Interviewer: The target is the PTS lactose/cellobiose transporter subunit IIA from Clostridium innocuum.

Target sequence: MNEEQIFTLILNAGDARTLALKAIRAARREDFKEAAKLIKESGQKLSIAHKTQMNLIQNEINGVDSHISLLVIHAQDHLMNAITIKELAQEIVWMKEGITDEDGNVH

Starting minibinder: NIEEQIEEIKEWIEINKEDEKNLEDYLKDTEKLLKQVEKKIEKNPSERREILTEILEAMIEAIKERIKFVKQQIKFLEKQLKKLEEQS

Designer: All structures and binding outcomes here are computed predictions, not measurements.

Interviewer: The first round makes Glu7Lys and Lys40Leu in the binder's first helix. Glu7 has no steady partner, and Lys40 rests on target Ile61. What happens?

Designer: The modelled interaction is essentially unchanged, so the starting design remains the parent, the best so far. Lys7 finds no partner either, and Leu40 only grazes Ile61, suggesting that this contact can loosen at little cost.

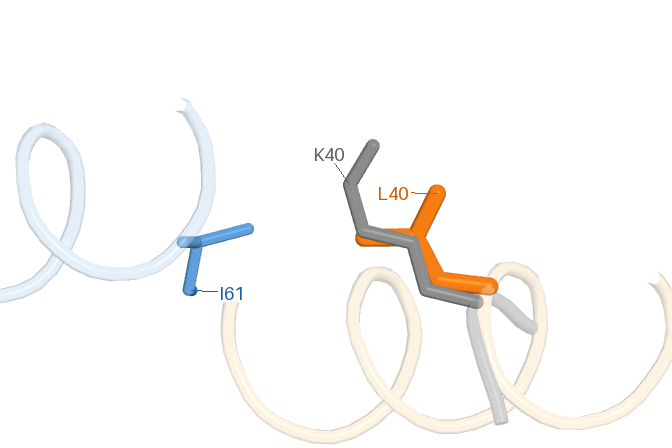
Binder swap Lys40Leu beside target Ile61, with the old side chain gray, the new one orange and target residues blue. Only one of the repeated predictions is pictured each time, with dashes for its possible hydrogen bonds; the description keeps to bonds found in a majority of the models.

Interviewer: Next come Glu8Ile, Glu11Asp, Glu18Asp and, in the second helix, Leu52Phe. On the target, Glu8 sits near the like-charged Glu97, Glu11 brushes Ala36, Glu18 hydrogen-bonds to Gln44, and Leu52 skims Ile57, Glu60 and Ile61.

Designer: The modelled interaction gets weaker, and the parent stays. Ile8 removes the repulsion, but the shorter Asp18 loses its hydrogen bond. Phe52 presses on target Glu60 and Ile61, while binder Arg48 and Leu56 lose packing. The ring may crowd them, though no swap is isolated.

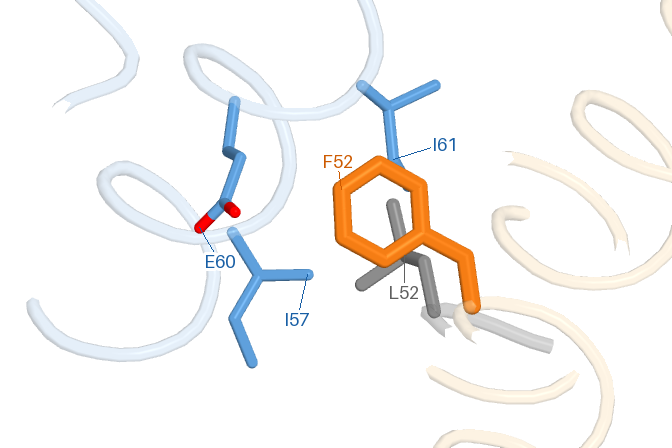
Leu52Phe with target Ile57, Glu60 and Ile61.

Interviewer: What about Leu52Phe with Tyr26Arg, Phe76Val and Gln80Asp? Tyr26 lies against target His50 and Met54 and hydrogen-bonds to Gln53. Phe76 covers target Trp94 and the Ile99 to Asp101 loop, which Gln80 brushes.

Designer: These make the modelled interaction far weaker and are dropped. The binder has no reliable placement, so its new contacts are unknown. Valine may be too small to cover Trp94, and Asp80 could repel target Asp101.

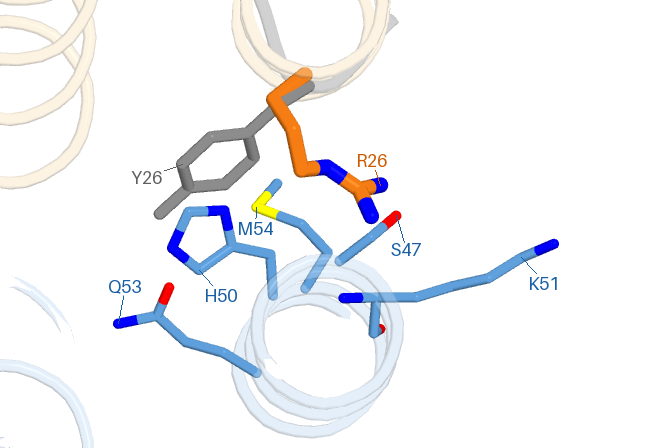
Tyr26Arg with target Ser47, His50, Lys51, Gln53 and Met54.

Interviewer: Now Glu7Ile, Ile9Leu, Asp19Gln and Lys40Ile. Glu7 is unpaired, Ile9 and Lys40 touch target Ile99 and Ile61 respectively, and Asp19 forms a salt bridge with target Lys86.

Designer: A weaker modelled interaction leaves the parent in place. Leu9 keeps its contact and Ile40 loosens, while neutral Gln19 cannot maintain the salt bridge. That loss is a plausible cause, although contacts also slip at binder Leu33, Leu56 and Arg66.

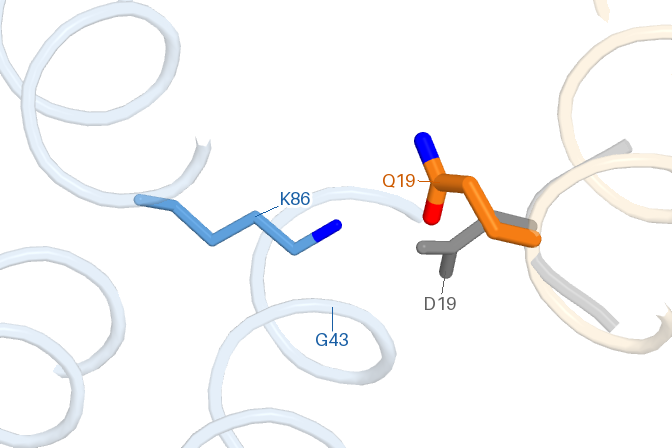
Asp19Gln with target Gly43 and Lys86.

Interviewer: Then Ile15Gln and Arg48His. Ile15 nestles against target Ala36 and Lys40, and Arg48, in the second helix, makes a salt bridge with target Glu60.

Designer: The modelled interaction weakens, so neither is kept. Gln15 hydrogen-bonds to the Ala36 backbone, and His48 to Glu60 and the backbone of target Ser66. These bonds may not repay the loss of a greasy side chain and a charge pair.

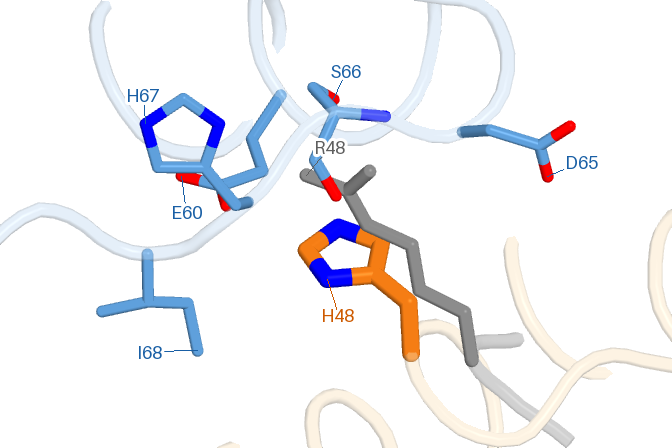
Arg48His with target Glu60 and Asp65 through Ile68.

Interviewer: How do Arg66Met and Phe76Leu fare? Arg66 hydrogen-bonds to target His50 and leans on target Ile83, while Phe76 spans Trp94 and the nearby loop.

Designer: The modelled interaction becomes much weaker, and the parent stands. No dependable bound arrangement emerges. Methionine lacks arginine's charge and leucine has less reach than phenylalanine, so either could be responsible.

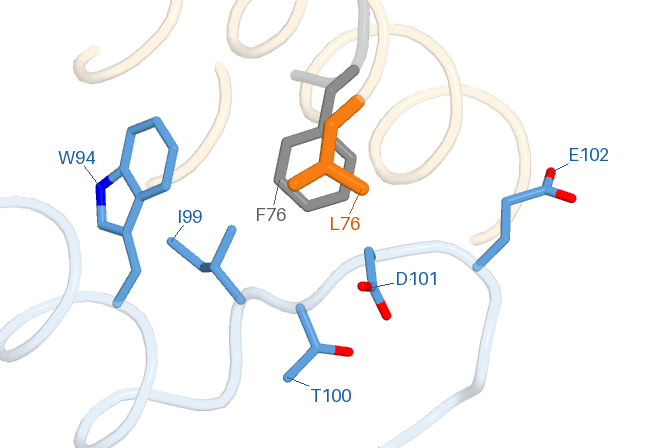
Phe76Leu with target Trp94 and Ile99 through Glu102.

Interviewer: And Lys79Arg alone? This second-helix lysine has no lasting contact with the target.

Designer: It makes no real difference to the modelled interaction and is not adopted. Arg79 only skims target Asp101 and His107, probably too lightly to matter.

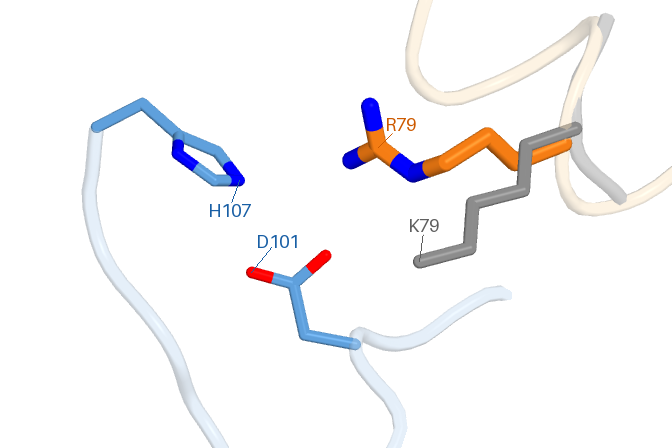
Lys79Arg with target Asp101 and His107.

Interviewer: Next is Thr30Pro, within the first helix, where threonine just touches target Met54.

Designer: The modelled interaction gets stronger, and this becomes the parent. Pro30 itself still only brushes Met54, but its neighbours rearrange. Binder Tyr26 switches its hydrogen bond from target Gln53 to Ser47, Asp29 gains one to target His50, and binder Glu18 and Asn22 lose contacts. Proline often bends helices, so it may reseat this stretch.

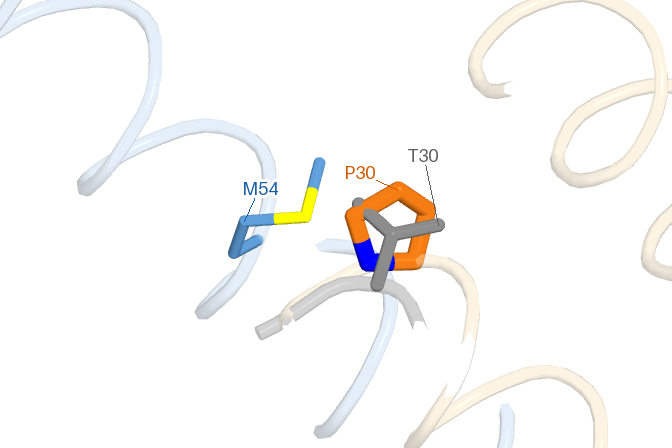
Thr30Pro with target Met54.

Interviewer: On that parent, take Arg48His with Gln73Arg. Arg48 now pairs with target Glu60 and hydrogen-bonds to the backbone of Glu60, Gly63 and Asp65. Gln73 hydrogen-bonds to target Glu91 and lies on Trp94.

Designer: This pair weakens the modelled interaction and is discarded. His48 keeps some hydrogen bonding but loses the salt bridge. Arg73 gains salt bridges to target Glu87 and Glu91, yet approaches the positive Lys86. That repulsion or the loss at 48 may outweigh the gains.

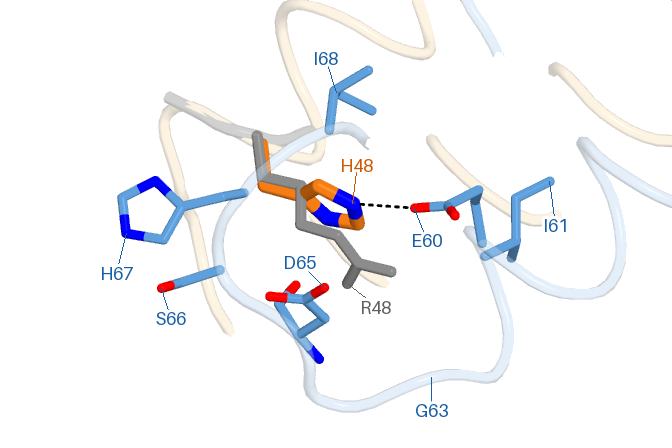
Arg48His with target Glu60, Ile61, Gly63 and Asp65 through Ile68.

Interviewer: What of Glu8Asn and Phe76Met? Glu8 still faces target Glu97, and Phe76 contacts target Trp94, Ile99 to Asp101, and His107.

Designer: Together they give a stronger modelled interaction and a new parent. Asn8 replaces repulsion with a hydrogen bond to Glu97. Met76 retains Trp94, Ile99 and Asp101, perhaps because it is long and flexible where valine and leucine are branched. Binder Asn16 also gains Trp94, and Lys83 pairs with target Glu102. The swaps' separate shares are unknown.

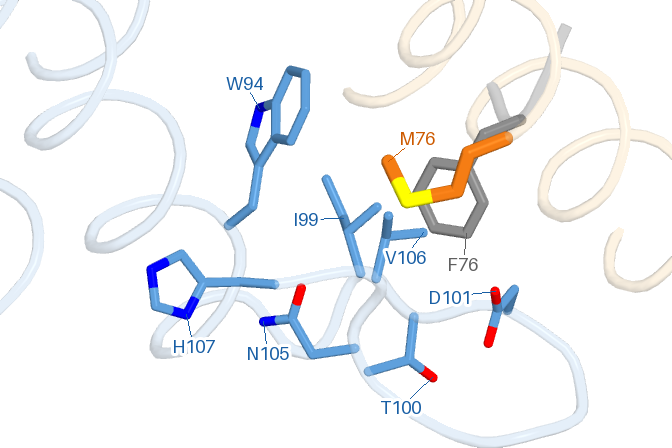
Phe76Met with target Trp94, Ile99 through Asp101, and Asn105 through His107.

Interviewer: Then Lys83Arg, near the end of the second helix, where lysine has that salt bridge to Glu102.

Designer: The modelled interaction holds about level, and the parent keeps lysine. Arg83 has no steady contact, which suggests the bridge contributes little.

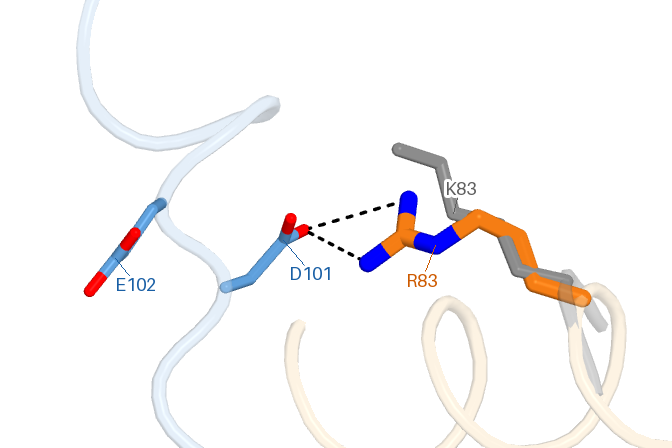
Lys83Arg with target Asp101 and Glu102.

Interviewer: Now Leu52Met and Arg66Pro. Leu52 sits against target Glu60, Ile61 and Ile68. Arg66 rests on target Ile83 and here forms a salt bridge with Glu87.

Designer: The modelled interaction weakens sharply, so both are rejected. Met52 shifts to target Ile57 and Glu60. Pro66 still touches Ile83 but loses the bridge, and binder Tyr26 and Arg48 lose hydrogen bonds. Proline may distort this helix as well as removing a useful charge, though Met52 could contribute.

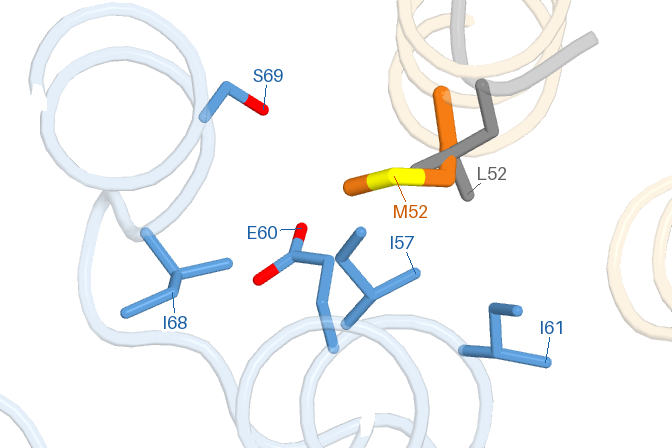
Leu52Met with target Ile57, Glu60, Ile61, Ile68 and Ser69.

Interviewer: Consider Lys40Gln, Arg48Lys, Arg66Met and Lys83Gln. The old residues meet target Ile61, Glu60, Glu87 and Glu102 respectively, the last three through salt bridges.

Designer: The result is a weaker modelled interaction, with no change of parent. Gln40 hydrogen-bonds to the Ile61 backbone and Lys48 preserves its bridge, but Met66 and Gln83 lose theirs. Since the bridge at 83 seems dispensable, position 66 is a likelier suspect, though unproven.

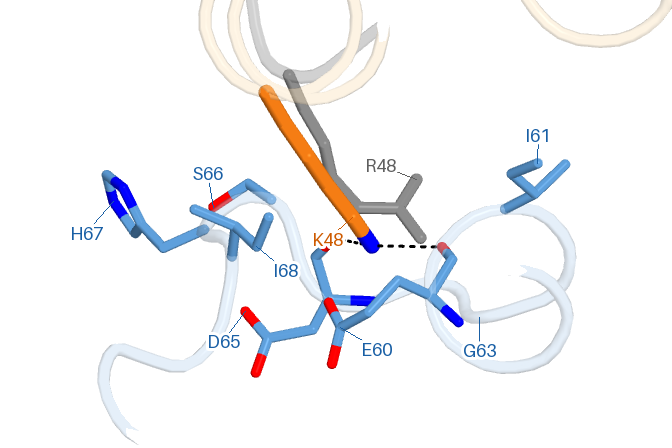
Arg48Lys with target Glu60, Ile61, Gly63 and Asp65 through Ile68.

Interviewer: What about Ile51Gln with Lys83Arg? Ile51, in the second helix, grazes target Ile68, and Lys83 pairs with Glu102.

Designer: The modelled interaction stays much the same, as does the parent. Gln51 settles against Ile68, while Arg83 only brushes target Thr100 and Glu102. Both positions appear peripheral.

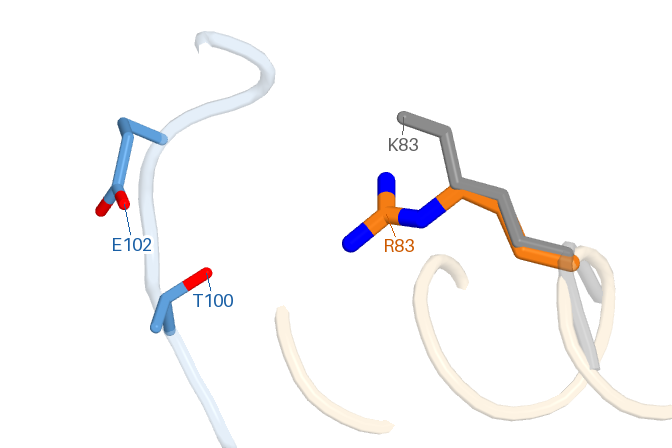
Lys83Arg with target Thr100 and Glu102.

Interviewer: Next, Asn8Gln, Lys40Glu, Ile51Phe and Lys83Arg. Asn8 hydrogen-bonds to target Glu97, and the others touch target Ile61, Ile68 and Glu102 respectively.

Designer: A far weaker modelled interaction rules this set out. The longer Gln8 bonds to the backbone of target Phe32 instead of to Glu97. Glu40 and Phe51 have no steady contacts, and binder Asp29 loses its bond to His50. Placing Glu40 near target Glu60 might also hurt, but the contacts do not single out a cause.

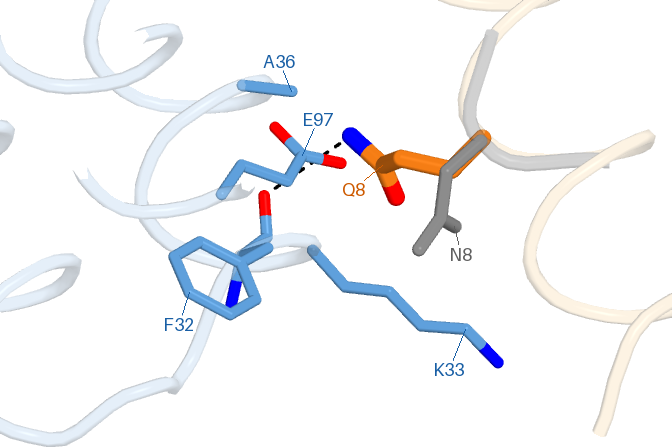
Asn8Gln with target Phe32, Lys33, Ala36 and Glu97.

Interviewer: Then Tyr26Glu, Ile55Leu, Lys79Arg and Gln80His. Tyr26 hydrogen-bonds to target Ser47 and lies on His50. Ile55 skims target Ile57, Ile68 and Gln76, Lys79 is unpaired, and Gln80 brushes target Gly98 to Thr100.

Designer: The modelled interaction grows stronger, and all four enter the parent. Glu26 keeps the Ser47 bond and His50 contact, so a ring seems unnecessary. Leu55 fits against target Ile57 and Gln76, Arg79 forms a salt bridge with Asp101, and His80 rests on Ile99 while bonding to the Thr100 backbone. Firmer contact in both regions probably helps, but no swap can be credited individually, and Lys79Arg alone made no difference earlier.

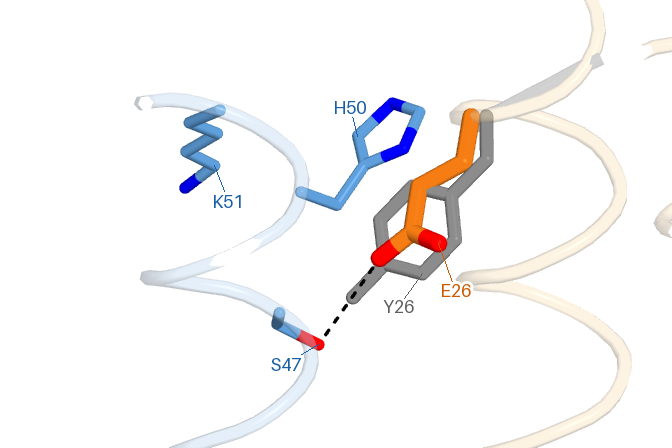
Tyr26Glu with target Ser47, His50 and Lys51.

Interviewer: And Asn16Gln, in the first helix? Asn16 hydrogen-bonds to target Gln90 and touches Trp94.

Designer: The modelled interaction hardly moves, so asparagine stays. Gln16 makes the same contacts, suggesting either amide fits, though binder Trp12 and Arg49 each lose some contact.

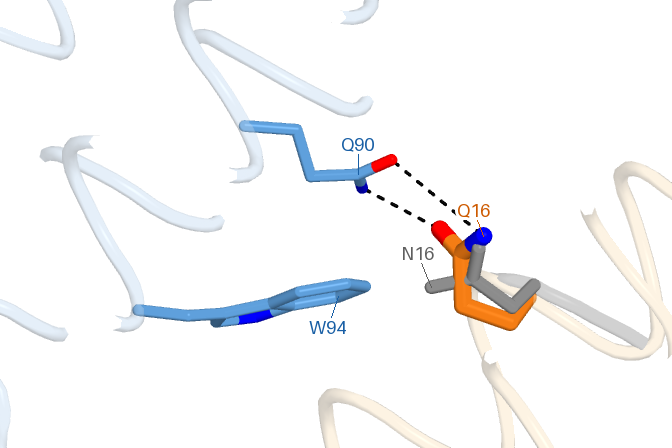
Asn16Gln with target Gln90 and Trp94.

Interviewer: Which design comes out best overall?

Designer: The one carrying Glu8Asn, Tyr26Glu, Thr30Pro, Ile55Leu, Phe76Met, Lys79Arg and Gln80His. Its modelled interaction is far stronger than the starting design's, and its interface is confidently predicted.

Final sequence: NIEEQIENIKEWIEINKEDEKNLEDELKDPEKLLKQVEKKIEKNPSERREILTELLEAMIEAIKERIKFVKQQIKMLERHLKKLEEQS

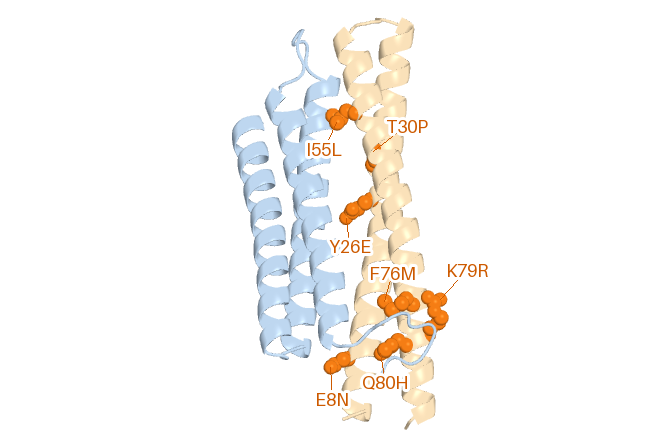
The whole final complex, with the target pale blue, the binder pale orange and side chains that differ from the start as orange spheres.

Interviewer: So what does this target want from a binder?

Designer: The predictions favor nonpolar cover over two patches. Binder Trp12, Ile9, Ile15, Met76 and Leu77 cover the one formed by target Ala36, Ile39, Val93, Trp94 and Ile99. Binder Leu33, Val37, Leu52, Leu55, Leu56 and Met59 cover target Met54, Ile57 and Ile61. Many of these were never swapped, so their importance is inferred from contacts.

Around them, the predictions favor matched polar partners: Asn8 for target Glu97, an amide at 16 for Gln90, Asp19 for Lys86, Glu26 for Ser47, Asp29 for His50, Arg48 for Glu60, and Gln73 for Glu91. They also favor Arg66 over target Ile83, Arg79 with His80 along the target's Ile99 to Asp101 loop, and proline at 30, the only swap that helps when tried alone.

The predictions lean against valine or leucine at 76, arginine at 26, and replacing Asp19, Arg48, Leu52 or Arg66, especially putting proline at 66. Those warnings all come from combined swaps, so they are grounds for caution rather than proof about any one position.